The target is a YCII-related domain-containing protein from a Rhodospirillaceae bacterium.

Target sequence: MPKFEAAIYNSRARDAKIGGQQPSGISADWANVRFVEVEAMNENMALIKLDQDYPKKDGYVVEEITPV

Starting antibody Fv, numbered sequentially along each chain: VH: EVQLVESGGGLMRPGGSLKLSCAASGFSIRFSGMSWVRQTPEKRLEWVAYINFNGDEKYYADTEKGRFTISRDNAKNTLYLQLSSLKIEDTAMYYCVRGPISPRLTSYWGQGTSVTVSS VL: DIKMTQSPSSMYASLGERVTFTCKASQDVLDELSWFQQRPGKSPKTLIYRASNLEDGVPSRFSGSGSGQDYSLTISSLEYEDMGVYFCLQTFRRPSTFGGGTKLELK

Backbone model:
């Protein structure tokens, strides 16, 4: 199964960090860019899996996704 | 070899429009966000605009105030910046940049295209 | 906007010296900071990303350090080709903002 690496952060965690606050319902660690590996048939399927685990609606931002 | 080549700059009067292009080779732009950065005659660097890897999100510096539009065509491996309502203050060298975020993608700056706005 | 402060605007150093550039952010940028070199007449070139990571093809005499609001770029032993202007950039909060640069000149 092909592997992809995604660069992800959470915008709500960044906003809270700038405001000196604890982000609600999310680890403050997500204010930093973190790298996540995902196994999928192709890039589009990888993005679908990433949105399930790191939903845009919850503030997650995928900056980059590359095959590994 | 990785290259970013900007084009479309020129001499304009205030109020004019230009469309800048950035042709990428040696890598696919579809994997990362891309930016336009400008360097003023005073040599200051200013971030202008950003577009994420699939074009879902675009961000602009407050100084352009809705005058510029960033876009990408991943199939042509090309980034664009539409400049409208140009002001003298927009005079700069405009660079296309692949941002330095991922350990797997080397960041890169193009050679620049010059935009001069004068009356 | 996050203000990035680099001073002084110019430095002088001799070949073989250790040189350190500083960059101060007006607030914590959580290591989302990059360093660039611009040689005379050339476009900028990225040296360091995310505070301390050396870009591929950049000589190992360059290193980055710091955290929070205070960041440094070090050249362990100055070479002639290192002359130019050095900029920092924060990418933590939009708009991304550059420092004003520090010009490195030979004594």
């Amino acid at each position: 199964m092909p592997k992809f690496e995604a660069a992800i952060y959470n915008s709500r965690a960044r906003d809270a960090k700038i405001g000196g606050q604890q982000p609600s319902g999310i680890s403050a660690d997500w204010a930093n860019v973190r790298f996540v590996e995902v196994e999928a048939m192709n890039e589009n399927m990888a993005l679908i899996k990433l949105d399930q685990d790191y939903p845009k609606k919850d503030g997650y931002v995928v900056e980059e996704i590359t095959p590994v | 070899e990785v290259q970013l080549v900007e084009s479309g700059g020129g001499l304009m009067r205030p109020g004019g429009s230009l469309k800048l292009s950035c042709a990428a080779s040696g890598f696919s732009i579809r994997f990362s966000g891309m930016s336009w950065v400008r360097q003023t005659p005073e040599k200051r660097l200013e971030w202008v605009a950003y577009i994420n890897f699939n074009g879902d999100e675009k961000y602009y510096a407050d100084t352009e105030k809705g005058r510029f539009t960033i876009s990408r065509d991943n199939a042509k491996n090309t980034l664009y910046l539409q400049l409208s309502s140009l002001k003298i203050e927009d005079t700069a060298m405009y660079y296309c940049v692949r941002g330095p975020i991922s350990p797997r993608l080397t960041s890169y700056w193009g050679q620049g295209t010059s935009v001069t706005v004068s009356s | 906007d996050i203000k990035m402060t680099q001073s002084p605007s110019s430095m002088y150093a001799s070949l073989g010296e250790r040189v350190t550039f500083t960059c101060k952010a007006s607030q914590d940028v959580l290591d989302e900071l990059s360093w660039f070199q611009q040689r005379p007449g050339k476009s900028p070139k990225t040296l360091i990303y995310r505070a301390s990571n050396l870009e591929d093809g950049v000589p190992s005499r360059f290193s980055g350090s710091g955290s929070g609001q205070d960041y440094s770029l070090t050249i362990s032993s100055l070479e002639y080709e290192d002359m130019g202007v050095y900029f920092c950039l924060q990418t933590f909060r939009r708009p991304s903002t550059f420092g004003g640069g520090t010009k490195l000149e030979l004594k």

Every structure and effect described here comes from prediction, and no binding has been measured.

## Step 1: Two leucines and an arginine

Heavy-chain N52 has no stable contact, heavy-chain I101 packs against target E63, and light-chain E32 forms a salt bridge with target R14. What follows from heavy-chain N52L+I101L with light-chain E32R?

The variant ranks worse than the starting design, which remains the template. No reliable pose emerges. Placing arginine near target R14 may cause repulsion, but the replacements cannot be separated.

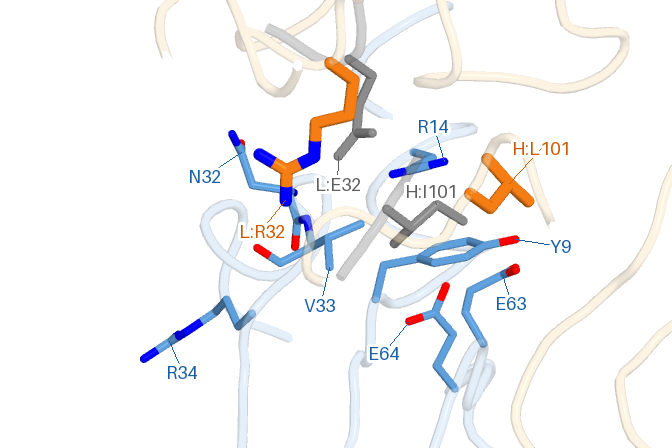
Light-chain E32R and heavy-chain I101L overlaid on the template's pose near target R14 and E63, with old side chains gray, new ones orange and target residues blue. These views use one predicted model apiece and draw its polar contacts as dashes; some don't hold up in repeat predictions, and the text doesn't count them.

## Step 2: Alanines in CDR-H1

Heavy-chain F31 lies against target P67 and makes a backbone hydrogen bond with target I65, while heavy-chain S32 touches target E64. How does F31A+S32A fare?

It scores below the template, and its placement is uncertain. Alanine can still make backbone bonds, so lost side-chain packing is a plausible cause.

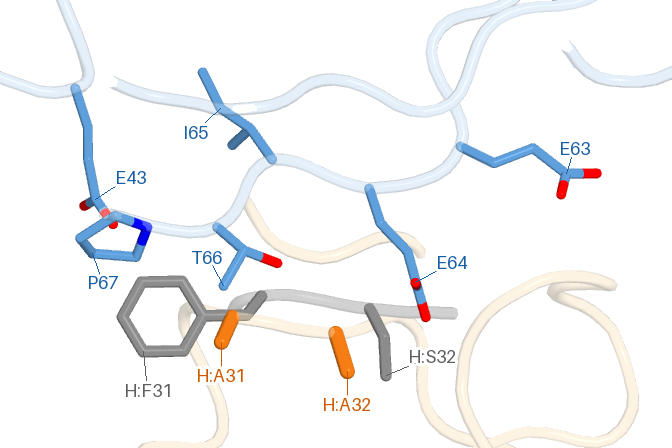
Heavy-chain F31A+S32A near target E64, I65 and P67.

## Step 3: Positions 50 and 28

Heavy-chain Y50 hydrogen-bonds to target E63, and light-chain D28 grazes target K17. What do heavy-chain Y50R and light-chain D28T change?

The variant ranks level with the template, which stays. R50 forms a salt bridge with target E63, and T28 brushes target K17 and I18. Exchanging one polar bond for another may gain little.

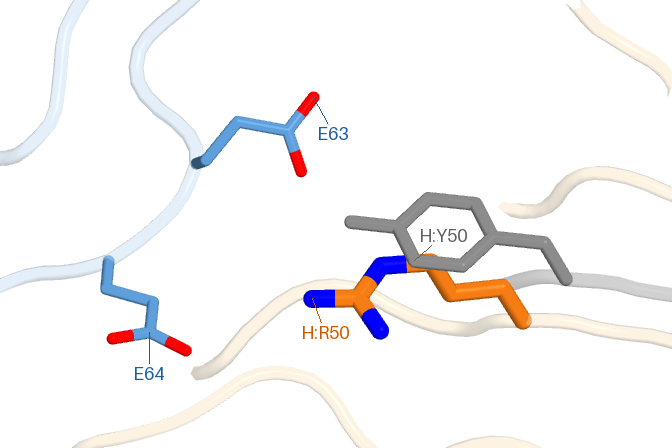
Heavy-chain Y50R beside target E63 and E64.

## Step 4: A threonine and two arginines

Heavy-chain S32 and L105 rest on target E64 and T66 respectively, and light-chain E32 pairs with target R14. Where does heavy-chain S32T+L105R with light-chain E32R land?

It comes out far behind in the prediction, without a dependable pose. The charge reversal shared with step 1 is a suspect on this template, though it is never tested alone.

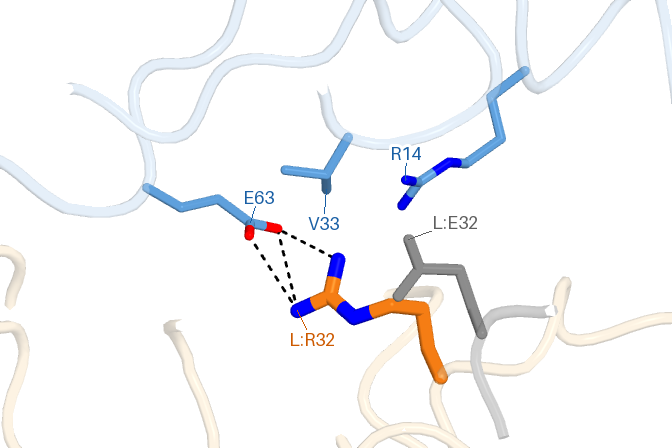
Light-chain E32R near target R14, V33 and E63.

## Step 5: Both ends of CDR-H3

Heavy-chain G99 only skims target E64, while heavy-chain L105 packs against target T66. What is the effect of G99L+L105R?

The pair scores above the template and is carried forward. R105 keeps the T66 contact, L99 makes no lasting contact, and heavy-chain I101 now reaches target A7 and F35. Replacing flexible glycine may steady the loop, and arginine may suit this acidic stretch of the target.

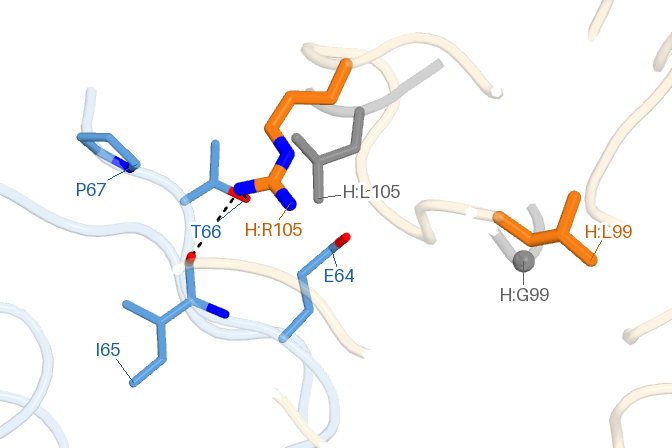
Heavy-chain G99L+L105R along target E64 to P67.

## Step 6: A threonine and two leucines

On the heavy chain, S32 grazes target E64 and N52 has no stable partner. I101 packs against target A7, F35, E63 and E64, bonding to E64 through its backbone. How does S32T+N52L+I101L compare?

This combination ranks better and becomes the template. T32 packs against target E64, L52 meets target E63, and L101 adds target V33 to the existing contacts. Fuller coverage of the target's strands probably helps. All three replacements appeared earlier alongside light-chain E32R, which strengthens the suspicion about it, although the template has also changed.

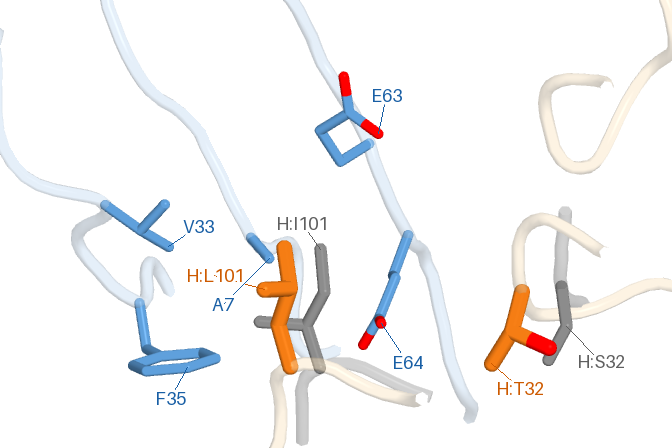
Heavy-chain S32T+I101L near target A7, V33, F35, E63 and E64.

## Step 7: Positions 30 and 106

Heavy-chain R30 forms a salt bridge with target E43, whereas heavy-chain T106 has no consistent contact. What does R30L+T106R do?

It comes out ahead in the prediction and is kept. Neither new residue holds on to the target. However, heavy-chain R105 gains a salt bridge with target E64 and a hydrogen bond to the backbone of target I65, and heavy-chain R104 settles against target T66. The benefit may come indirectly, through the seating of CDR-H3.

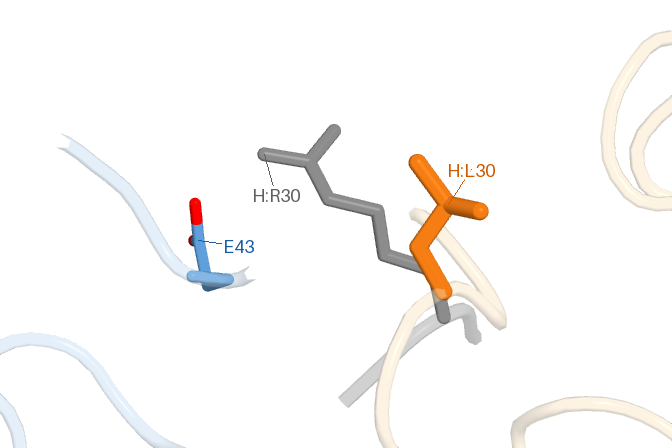
Heavy-chain R30L near target E43.

## Step 8: CDR-H2 and position 100

Heavy-chain F53 packs against target L47, V62 and E63. Heavy-chain E57 and P100 just brush target K56 and E64 respectively. How does F53Y+E57I+P100H rank?

It ranks better, giving a new template. Y53 keeps target L47 and V62, I57 picks up target V61, and H100 remains peripheral. Heavy-chain F31 also reaches target L47. The added nonpolar packing may outweigh the polar bonds that heavy-chain Y50 and R105 lose to target E63 and E64.

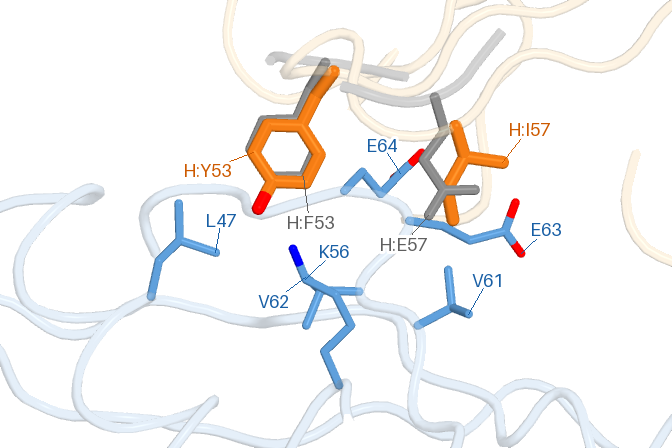
Heavy-chain F53Y+E57I near target L47, K56, V61 and V62.

## Step 9: An alanine and two tyrosines

Heavy-chain F31 now covers target E43, L47 and I65, retaining its backbone bond. Heavy-chain L52 touches target V61, and light-chain R50 touches target F35. What comes of heavy-chain F31A+L52Y with light-chain R50Y?

The variant scores far below the template. Both tyrosines keep their predecessors' partners, but A31 retains only target E43, and heavy-chain I57 and L101 lose packing. Removing the phenylalanine ring is a likely contributor, though the bulky tyrosines could also disturb the fit.

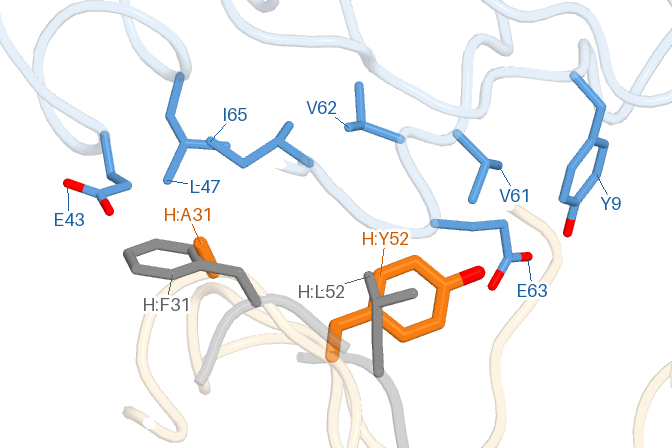
Heavy-chain F31A+L52Y near target E43, L47, V61 and I65.

## Step 10: Asparagine and serine

Heavy-chain L52 rests on target V61. Heavy-chain R105 packs against target T66 and hydrogen-bonds to it and to the backbone of target I65. What happens with L52N+R105S?

The design comes out behind in the prediction. Neither new residue keeps a stable contact, and heavy-chain I57 leaves target V61. Asparagine probably suits that nonpolar spot poorly, while serine lacks arginine's reach.

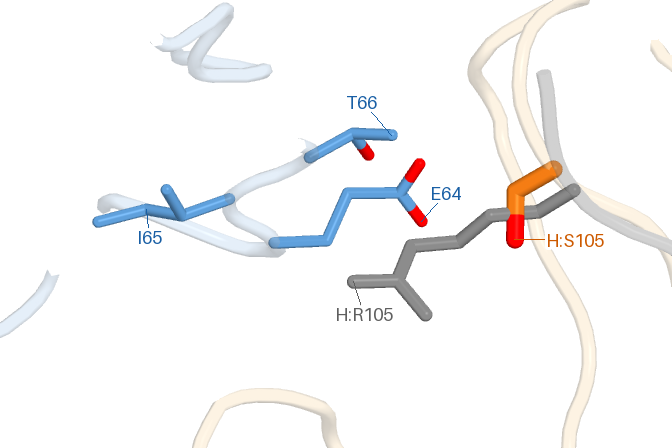
Heavy-chain L52N+R105S, shown at position 105 near target E64, I65 and T66.

## Step 11: Lysine, isoleucine and arginine

Heavy-chain H100 skims target E64, and heavy-chain L101 sits among target A7, V33, F35, E63 and E64. Light-chain E32 pairs with target R14 but lies near the like-charged target E63. How does heavy-chain H100K+L101I with light-chain E32R score?

It scores about the same, so the template stays. K100 remains marginal, and I101 reproduces leucine's contacts. R32 pairs with target E63 while facing the positive target R14, and light-chain R94 loses its own E63 bridge. Unlike in steps 1 and 4, the reversal is tolerated, perhaps because this template lets one attraction replace another.

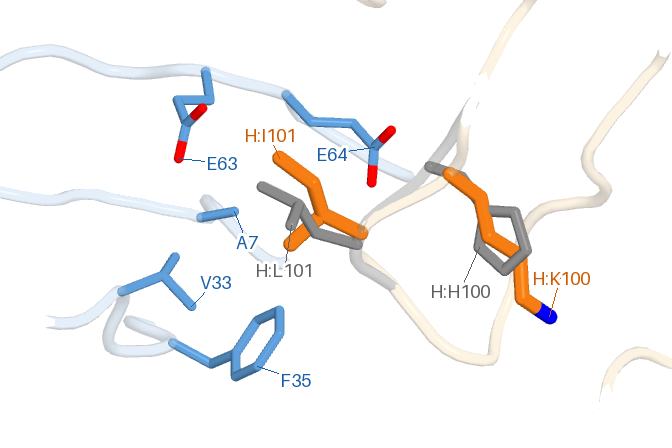
Heavy-chain H100K+L101I near target A7, V33, F35, E63 and E64.

## Step 12: Leucine and glutamate

Heavy-chain R105 bonds to target I65 and T66, while light-chain D28 both packs against target K17 and forms a salt bridge with it. What do heavy-chain R105L and light-chain D28E bring?

Together they rank worse. E28 preserves the bridge without the packing, and L105 merely grazes target E64 and T66. Leucine's side chain cannot donate hydrogen bonds, so steps 5, 10 and 12 all suggest a preference for arginine here.

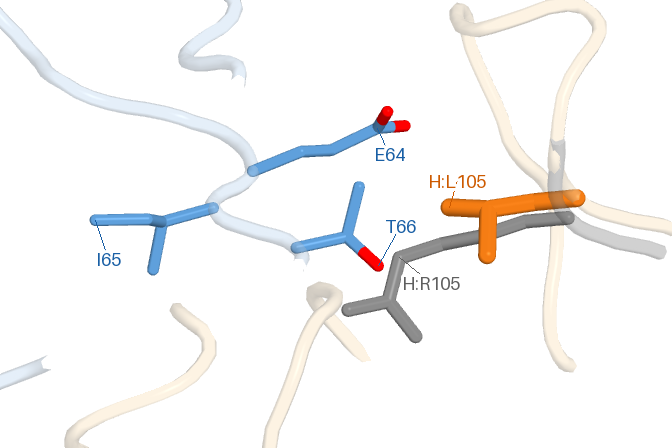
Heavy-chain R105L beside target E64, I65 and T66.

## Step 13: Positions 50, 101 and 104

On the heavy chain, Y50 brushes target E63, L101 spans target A7, V33, F35, E63 and E64, and R104 lies on target T66 and V68. Where does Y50T+L101V+R104L rank?

It ranks far worse. T50 loses touch, V101 gives up target A7, V33 and E63, and L104 keeps only target T66. Heavy-chain F31 also loses its backbone bond to target I65. Shrinking these side chains together probably leaves the interface underfilled.

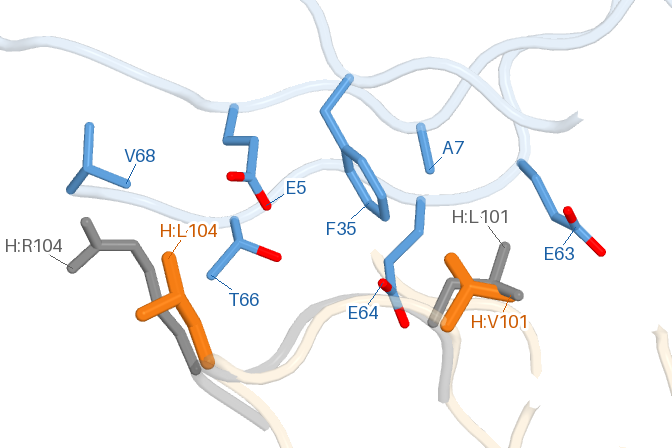
Heavy-chain L101V+R104L near target A7, F35, T66 and V68.

## Step 14: Threonine, proline and glycine

Heavy-chain S28 has no stable partner, heavy-chain H100 grazes target E64, and light-chain L30 packs against target K17, A31 and N32. What results from heavy-chain S28T+H100P with light-chain L30G?

The prediction is essentially a tie, and the template stays. T28 and P100 change little. G30 only brushes target K17 and N32, but light-chain F92 takes up target A31 and N32, possibly compensating for the missing leucine.

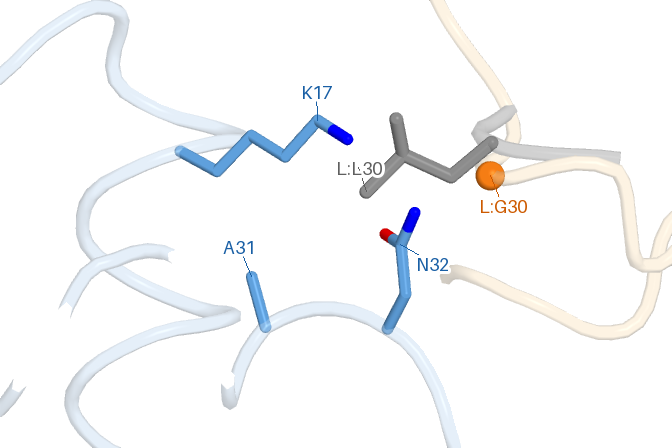
Light-chain L30G near target K17, A31 and N32.

## Step 15: One glycine out, another in

Heavy-chain G33 skims target E63, and light-chain R50 lies against target F35. How do heavy-chain G33H and light-chain R50G compare with the template?

They score below it. H33 makes only glancing contact with target E63 and E64, and G50 loses target F35. Uncovering that aromatic ring may be costly, although histidine could also crowd its own loop.

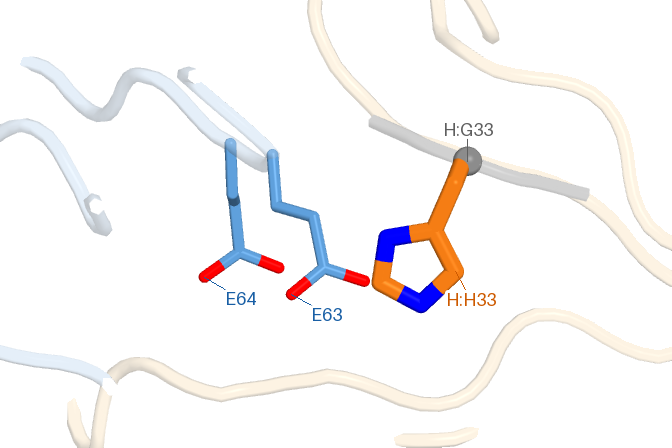
Heavy-chain G33H near target E63 and E64.

## Step 16: Positions 31 and 53

Heavy-chain F31 packs against target E43, L47 and I65, and heavy-chain Y53 against target L47 and V62. What does F31A+Y53D yield?

The pair comes out behind in the prediction. A31 keeps just the backbone bond to target I65, while D53 forms a salt bridge with target K56. That bridge apparently cannot make up for the packing both rings provided around target L47.

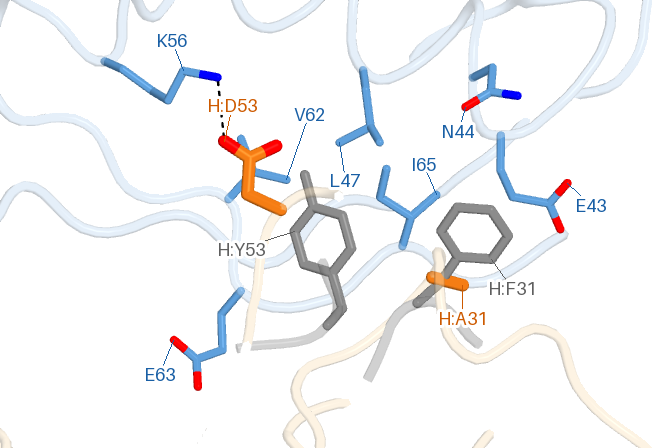
Heavy-chain F31A+Y53D near target L47, K56, V62 and I65.

## Step 17: Isoleucine, proline and threonine

Heavy-chain L30 and light-chain S52 have no lasting target contact, and heavy-chain H100 only grazes target E64. What happens under heavy-chain L30I+H100P with light-chain S52T?

The variant ranks worse. I30 and T52 remain out of contact, and P100 still grazes target E64. The contacts do not explain this result.

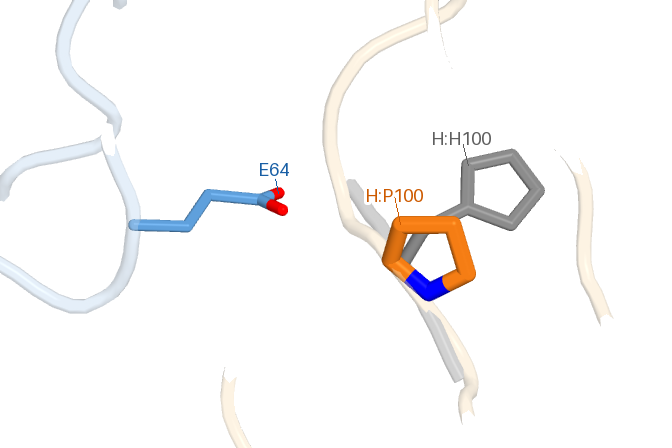
Heavy-chain H100P beside target E64.

## Step 18: A lysine and two isomer swaps

Heavy-chain Y53 covers target L47 and V62, heavy-chain I57 meets target V61, and light-chain L30 touches target K17, A31 and N32. How does heavy-chain Y53K+I57L with light-chain L30I fare?

It scores below the template. K53 keeps tyrosine's partners, adds target I65 and bonds to the backbone of target V62, while I30 preserves leucine's contacts. L57, however, loses target V61. That loss, or a charge placed among nonpolar residues, may account for the decline.

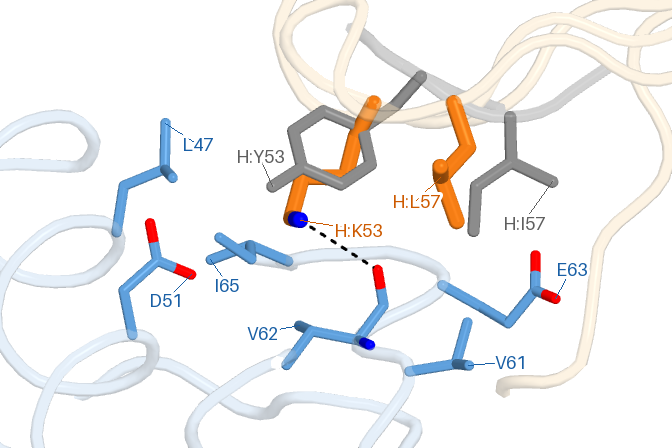
Heavy-chain Y53K+I57L near target L47, V61, V62 and I65.

## What the predictions favor

The best design is the template from step 8, which ranks far better than the start and has a confidently predicted interface. It carries heavy-chain R30L+S32T+N52L+F53Y+E57I+G99L+P100H+I101L+L105R+T106R and an unchanged light chain.

Final sequence: VH: EVQLVESGGGLMRPGGSLKLSCAASGFSILFTGMSWVRQTPEKRLEWVAYILYNGDIKYYADTEKGRFTISRDNAKNTLYLQLSSLKIEDTAMYYCVRLHLSPRRRSYWGQGTSVTVSS VL: DIKMTQSPSSMYASLGERVTFTCKASQDVLDELSWFQQRPGKSPKTLIYRASNLEDGVPSRFSGSGSGQDYSLTISSLEYEDMGVYFCLQTFRRPSTFGGGTKLELK

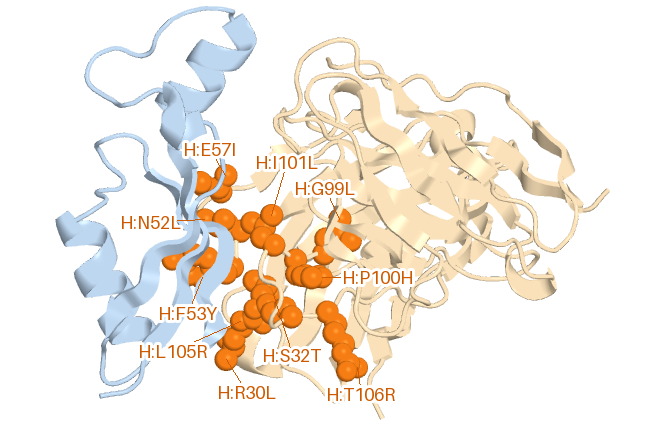
The final complex, with the target pale blue, the binder pale orange and side chains that differ from the start as orange spheres.

Because replacements were made in groups, individual preferences remain inferences. The predictions favor nonpolar coverage of the target's strands and the neighboring helix. On the heavy chain, that means aromatic rings at 31 and 53 around target L47, V62 and I65, with L52 and I57 against target V61. Leucine or isoleucine at 101 fills the patch formed by target A7, V33 and F35.

Polar anchors complete the modelled heavy-chain interface. Its backbone bonds to target I65 from position 31 and to target E64 from 101 and 102, and D56 pairs with target K56. Long arginines suit 104 and 105, with R105 supplying hydrogen bonds to target I65 and T66.

On the light chain, R50 covers target F35 and F92 packs against target R14, K17 and I18. D28, E32 and R94 pair with target K17, R14 and E63 respectively. Light-chain 30 and heavy-chain 100 appear more adaptable.

The predictions discourage alanine at heavy-chain 31, charged residues at 53, valine at 101, serine or leucine at 105, and glycine at light-chain 50. Reversing the charge at light-chain 32 is risky and depends on the template. A new salt bridge is a poor trade when it costs nonpolar packing.